Mutating a minibinder against ATP synthase subunit delta

The surface our binder covers is a largely hydrophobic patch, edged with arginines, on ATP synthase subunit delta from Pseudomonadota. Two target helices flank it, with strands and loops between them.

The target: MAEKATIARPYARAAFEHARQHGSFDRWSQVLASASTVVGDGRVAKLLTNPKVKSSDLVGLIADVAGDALDEHSRNFLAMLADNRRLGLLPEIAAMFETLRAEIENVADVHVTSAVQLDDSQRQRLAGALRKRLDREVRLHCAVDPSLIGGAVVRSGDFVIDGSLKARLERLASAMVH

The starting binder, 64 residues in three helices: GLSPEERERKRRIERRKQIIKLLLRIASDSDATFKLLIAFIEKDPDGDMDDDDLYFVLRRILAQ

Predicted complex (target, then binder):
């Protein structure tokens, strides 16, 4: 039974949501990596259960290792864990945070509007081509618009490829008139 | 007869006519249309495939 994962999950989610909302993934990753390293040290691990060791001293040690990455929000986060006697969960919290970060930063949401519905093989090949071009994993969101005549319009953030036959034919027809 | 400028203009117009014909043929072939989409993604990194590149790609797809 993964009791640590259950208890750690709300903390990992909270750190992740804060990092996503404020664009601070790098800072949080450094703080949590520093914390995981400190807490994972065999000598420090023994101190976590010692009643004579103040939690504030352990937070201070983590803060020293994290250096400039530590800010008001991550300091408060560590203090909250310390107050709840949960500093020992930091390796699990860090691991979950990095999993969540990898899913968001390594996956592009790509919207594909095609003239004809794409089958599974076509979607897999399209995702492969886009993965190479975008240098990251992709998640396709497919829709159909027959007015494109053929092909598709592909959009992800500011990235747009209009690979529709409609657009190309209109462009060529305009060039022939002018 | 034609100047170098006039010959180049005539070549561009003829090439565009050829491309339009190929695109209309592609439009009726679902597999060819998908292959063209992949070519746009793979060969057009800046979204700027000129007429000669497009013509070459279309000929290759239709030859298959």
């Amino acid at each position: 039974m993964a009791e640590k994962a259950t208890i750690a999950r709300p903390y990992a989610r909270a750190a992740f949501e804060h990092a996503r909302q404020h664009g601070s993934f790098d800072r949080w990753s450094q703080v949590l990596a520093s914390a995981s390293t400190v807490v994972g040290d065999g000598r420090v691990a023994k101190l976590l259960t010692n009643p004579k060791v103040k939690s504030s001293d352990l937070v201070g040690l983590i803060a020293d290792v994290a250096g400039d990455a530590l800010d008001e929000h991550s300091r408060n986060f560590l203090a909250m864990l310390a107050d709840n006697r949960r500093l020992g969960l930091l390796p699990e919290i860090a691991a979950m945070f990095e999993t969540l970060r990898a899913e968001i930063e390594n996956v592009a949401d790509v919207h594909v509007t095609s003239a004809v519905q794409l089958d599974d093989s076509q979607r897999q090949r399209l995702a492969g081509a886009l993965r190479k071009r975008l240098d990251r994993e992709v998640r396709l969101h497919c829709a159909v618009d027959p007015s494109l005549i053929g092909g598709a319009v592909v959009r992800s953030g500011d990235f747009v490829i209009d690979g529709s036959l409609k657009a190309r034919l209109e462009r060529l027809a305009s060039a022939m008139v002018h | 007869g034609l100047s170098p400028e006039e010959r180049e203009r005539k070549r561009r117009i003829e090439r565009r006519k050829q491309i339009i014909k190929l695109l209309l043929r592609i439009a009726s072939d679902s597999d060819a249309t998908f292959k063209l989409l992949i070519a746009f993604i793979e060969k057009d990194p800046d979204g700027d495939m000129d007429d000669d590149d497009l013509y070459f790609v279309l000929r290759r797809i239709l030859a298959q």

The binder's first helix lies along the target helix running from L165 to M176. Its second reaches across target strand residues A152 and I161 to the helix running from Q122 to R133. Every structure and binding effect here is computed, so however believable, none is a measurement.

We begin with E42S/L54Q, and predicted affinity decreases sharply from the start. Binder E42 has no lasting contact, while L54 rests against target R168. The mutant cannot be placed reliably, so a cost from making that leucine polar is only a guess.

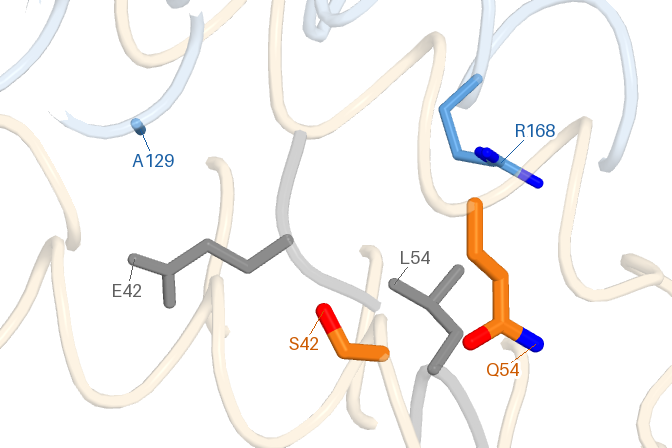
E42S/L54Q overlaid on the earlier pose near target A129 and R168, with old side chains gray, new ones orange and target residues blue. The close-ups each come from a single predicted structure, whose polar contacts are dashed; the description keeps to bonds found in a majority of the models.

L24I/L37E is inferior by the score to the starting design. Binder L24 touches target L169, and L37 sits on target A152. The new pose is uncertain, but a carboxylate is plausibly costly in L37's nonpolar surroundings.

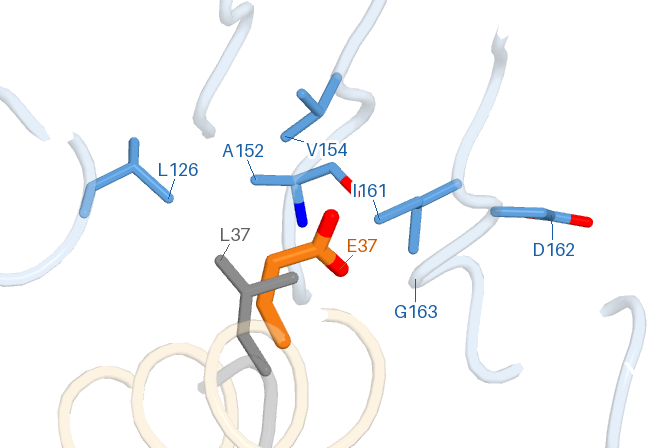
L37E near target L126, A152, V154 and I161.

With T33A/I41V, predicted affinity increases, and this becomes the running best. Both smaller side chains keep their target partners: G150 for A33, and A129, L130 and I161 for V41, whose backbone still hydrogen-bonds to R133. Binder L37 now reaches target L126, and binder D48 forms a salt bridge with target R171. Less bulk may let the helix settle, though we cannot credit either mutation alone.

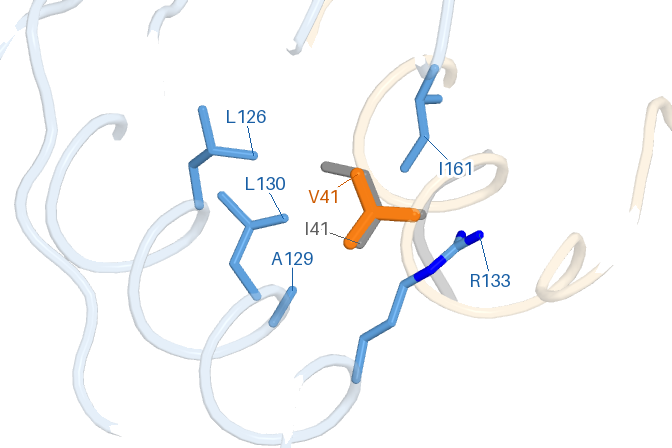
I41V among target L126, A129, L130, R133 and I161.

I26G/D44E is far inferior by the score. In the running best, I26 leans on target L165 and the backbone of D44 hydrogen-bonds to target R133. The mutant has no dependable pose. Glycine removes a hydrophobic side chain and tends to loosen helices, which makes it a likely culprit.

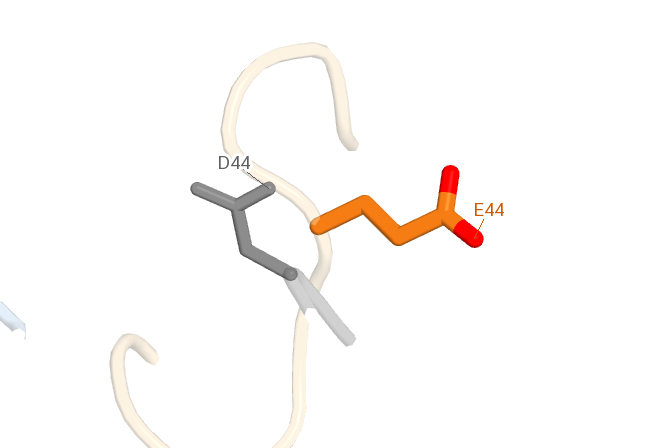
D44E, with no target residue close enough to draw.

For F40L, predicted affinity decreases. The phenylalanine spans target G163 and R168, whereas leucine reaches only R168. Binder L37 picks up target V154, but the bridge from D48 to target R171 disappears. This single mutation suggests that a broad, flat ring suits the surface over a glycine.

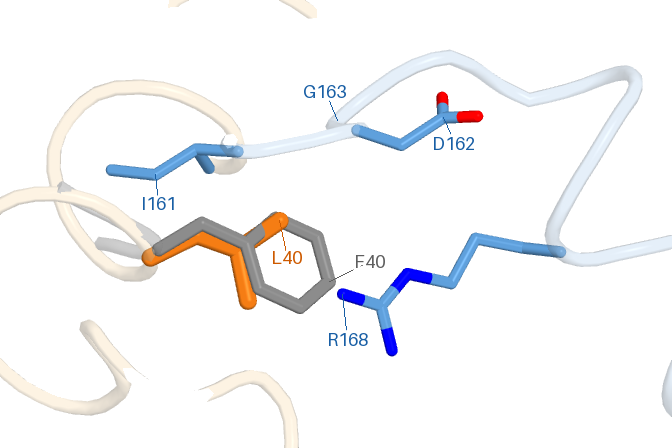
F40L beside target I161, D162, G163 and R168.

K17E/D51S proves much inferior by the score. Binder K17 lies against target M176 and D51 grazes target L172. Neither replacement holds a contact, and the binder shifts. Glutamate may be a poor substitute for lysine's long hydrocarbon stem, but the two effects are entangled.

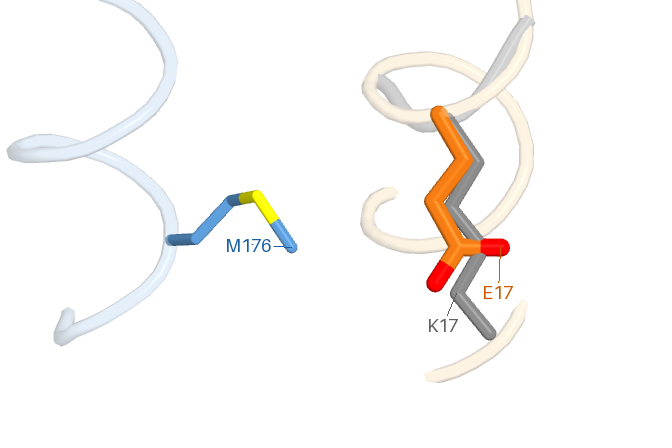
K17E near target M176.

Next is I19V/K35D, where predicted affinity decreases steeply. Binder I19 touches target L172, while K35 has no regular partner. Valine might shorten that reach, or aspartate might weaken the second helix. Without a trustworthy pose, we cannot tell.

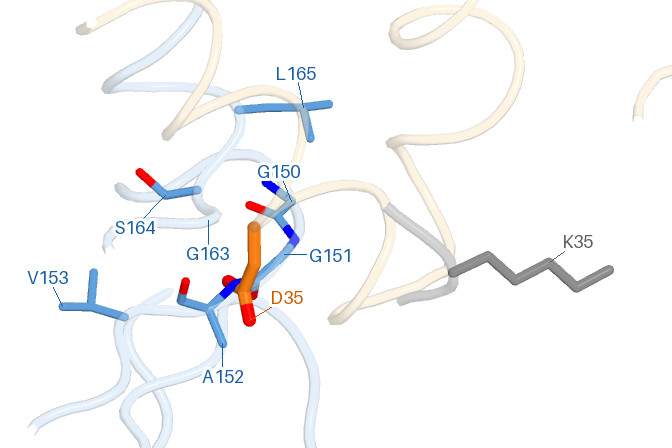
K35D overlaid on the earlier pose, with target G150 to V153 and G163 to L165.

D44R/D51P is superior by the score and takes over as the running best. Where D44 uses its own backbone to bond to target R133, R44 hydrogen-bonds to that residue's backbone. P51 gives up the faint contact with target L172, so that contact seems dispensable. These small differences do not clearly explain the gain.

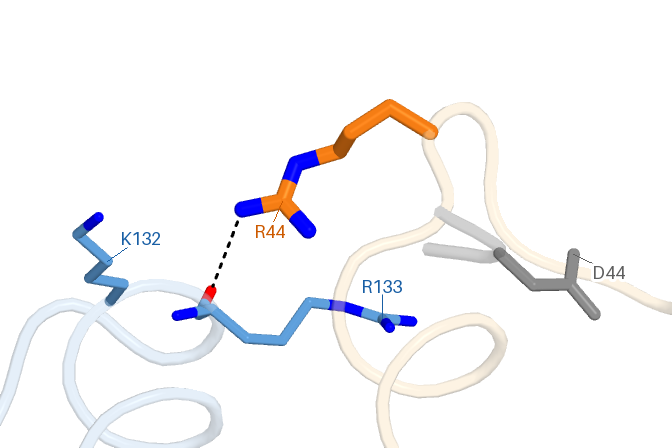
D44R near target K132 and R133, with the old binder overlaid on the new pose.

D48E increases predicted affinity, and we carry it forward. The aspartate already pairs with target R168 and R171 and lies against R171. Glutamate keeps both salt bridges and lies against both arginines, although binder L24 loses target L169. The extra methylene probably adds packing while preserving the complementary charge.

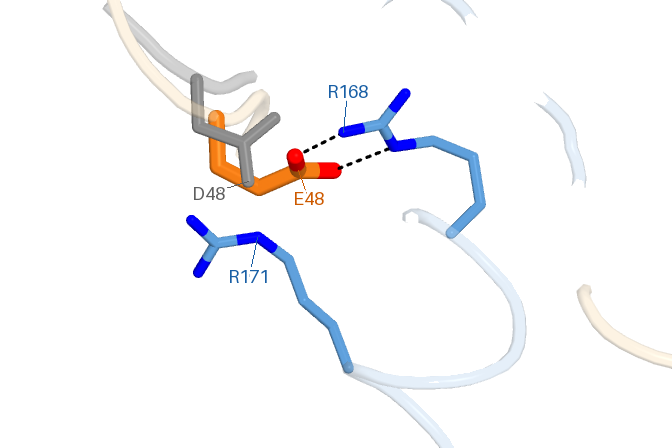
D48E with target R168 and R171.

A33V/V41L comes out far inferior by the score. Both larger residues keep their partners, and binder L23 and P45 gain contacts with target L165 and R133, respectively. But binder L37 loses target L126 and A152, and F40 loses target G163. The added bulk seems to prop the second helix away from the surface.

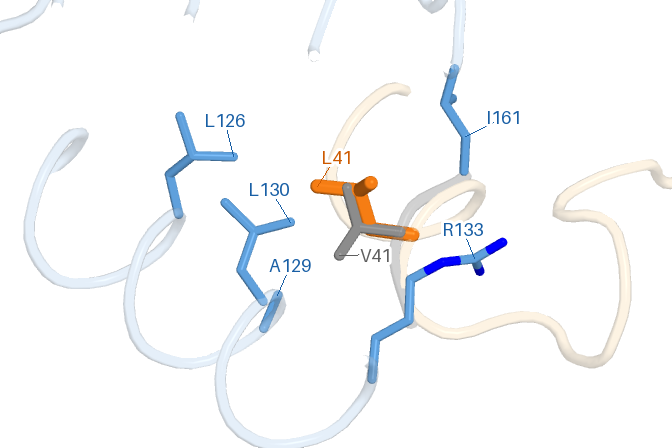
V41L among target L126, A129, L130, R133 and I161.

Predicted affinity decreases greatly with A27W/L54Q. Binder A27 only brushes target I149 and L165, and L54 is just within reach of target R168. No convincing pose emerges. Tryptophan may be too large here, but L54Q now features in two large losses and is also suspect.

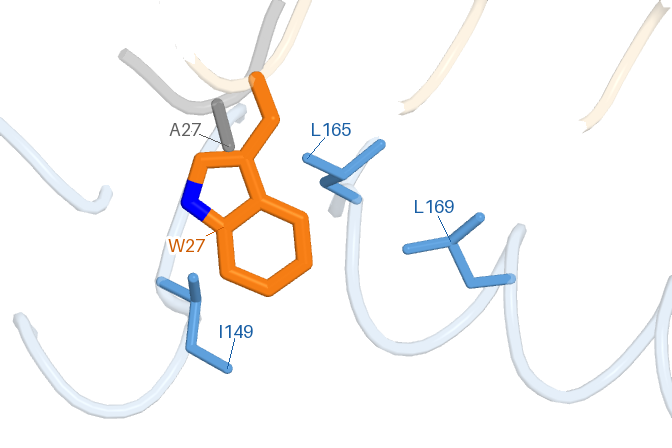
A27W near target I149, L165 and L169.

F34W/I38M is inferior by the score, by a wide margin. Binder F34 nestles among target L118, Q122, R125 and L126, with I38 also on L126. A larger ring could disrupt that fit, as could a more flexible neighbor, but the mutant's placement is too uncertain to say.

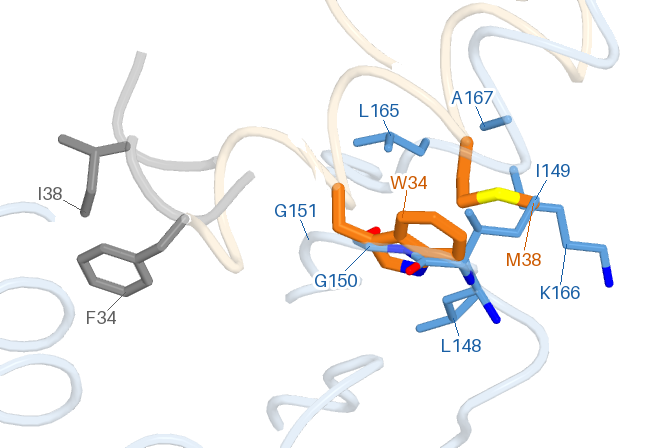
F34W/I38M overlaid on the earlier pose, with target L148 to G151 and L165 to A167.

R44L/E48M brings a large decrease in predicted affinity. R44, by now only skimming target R133, gives way to a leucine whose backbone bonds to it. M48 loses the packing and salt bridges with target R168 and R171, and binder D46 loses its bridge to R133. The missing charge pairs are the likeliest explanation.

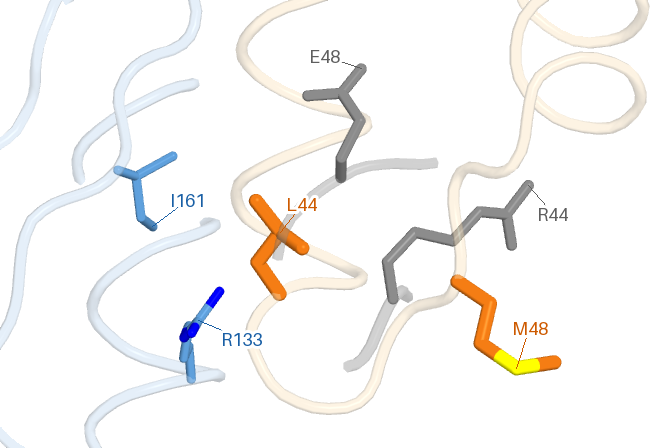
R44L/E48M with target R133 and I161, the old binder overlaid on the new pose.

By the score, I26M/D31N is superior, giving us a new running best. M26 keeps the contact with target L165, and N31, like the aspartate, hardly meets target Q122. Binder A33 now reaches L165 too. Flexible methionine may allow a closer fit around that leucine, although the lost charge at position 31 could also contribute.

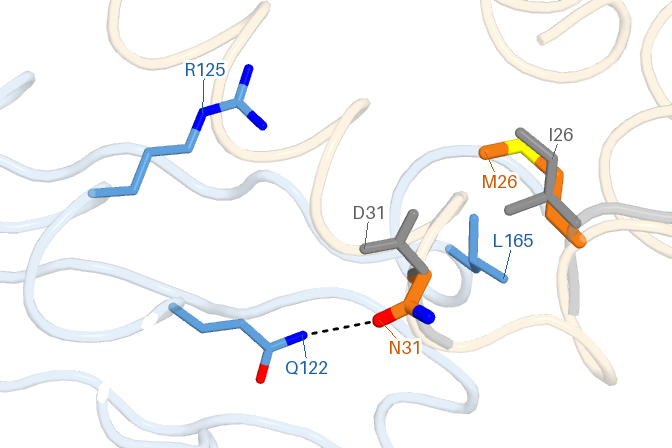
I26M/D31N near target Q122, R125 and L165.

R16K/I38L leaves predicted affinity essentially unchanged, so the running best stays. K16 retains target L172 and A175 and adds M176, while L38 covers target R125 and L126 just as isoleucine does. Similar chemistry appears to serve equally well.

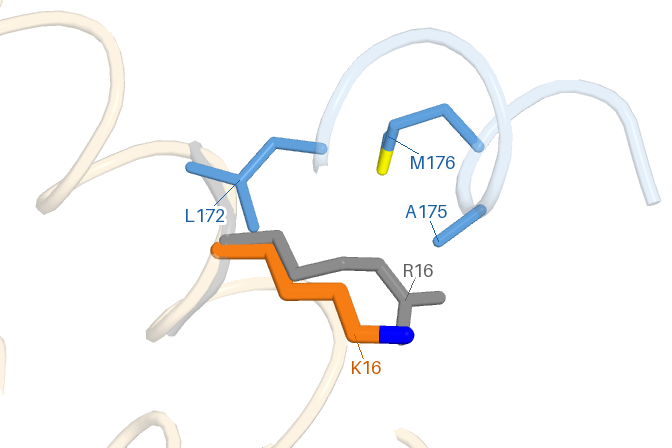
R16K beside target L172, A175 and M176.

With L23M/E42G, predicted affinity decreases markedly. M23 keeps target R168 and L169 and adds L172, while G42 drops a slight contact with target A129. The backbones of binder F40 and K43 gain hydrogen bonds to target R133, and R44 leaves that like charge. However, binder M26 loses target L165, and D46 loses its bridge to R133. Glycine may loosen the helix end, or methionine may shift the packing.

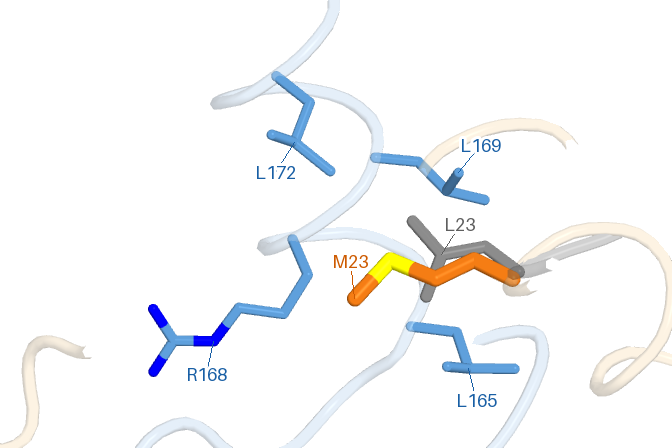
L23M among target L165, R168, L169 and L172.

The best design overall therefore carries I26M/D31N/T33A/I41V/D44R/D48E/D51P. It is far superior to the start by the score, and its interface is predicted with confidence.

Its sequence: GLSPEERERKRRIERRKQIIKLLLRMASDSNAAFKLLIAFVEKRPDGEMDPDDLYFVLRRILAQ

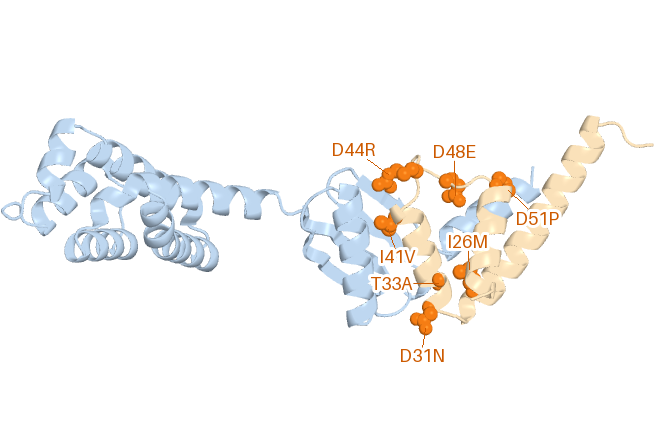
The final complex, with the target pale blue, the binder pale orange and side chains that differ from the start as orange spheres.

So what does this target want? The predictions favor a hydrophobic face on the binder's first helix, with I19 and I20 on target L172, L23 on R168 and L169, and M26 on L165. Position 16 accepts arginine or lysine. On the second helix, they favor phenylalanine at 34 and 40, leucine at 37, and isoleucine or leucine at 38. Small residues do best at 33 and 41, judged as a pair, with alanine over target G150 and valine against A129, L130 and I161.

At the rim, the predictions favor acids facing the target's arginines: binder D46 at R133, and E48 at R168 and R171. They argue against extra bulk at 27, 33, 34 and 41, acids at 17, 35 and 37, a polar residue at 54, glycine in the helices, and removing the charge at 48. Those warnings come from paired mutations and remain tentative. The cleanest predicted preferences are phenylalanine over leucine at 40, and glutamate over aspartate at 48.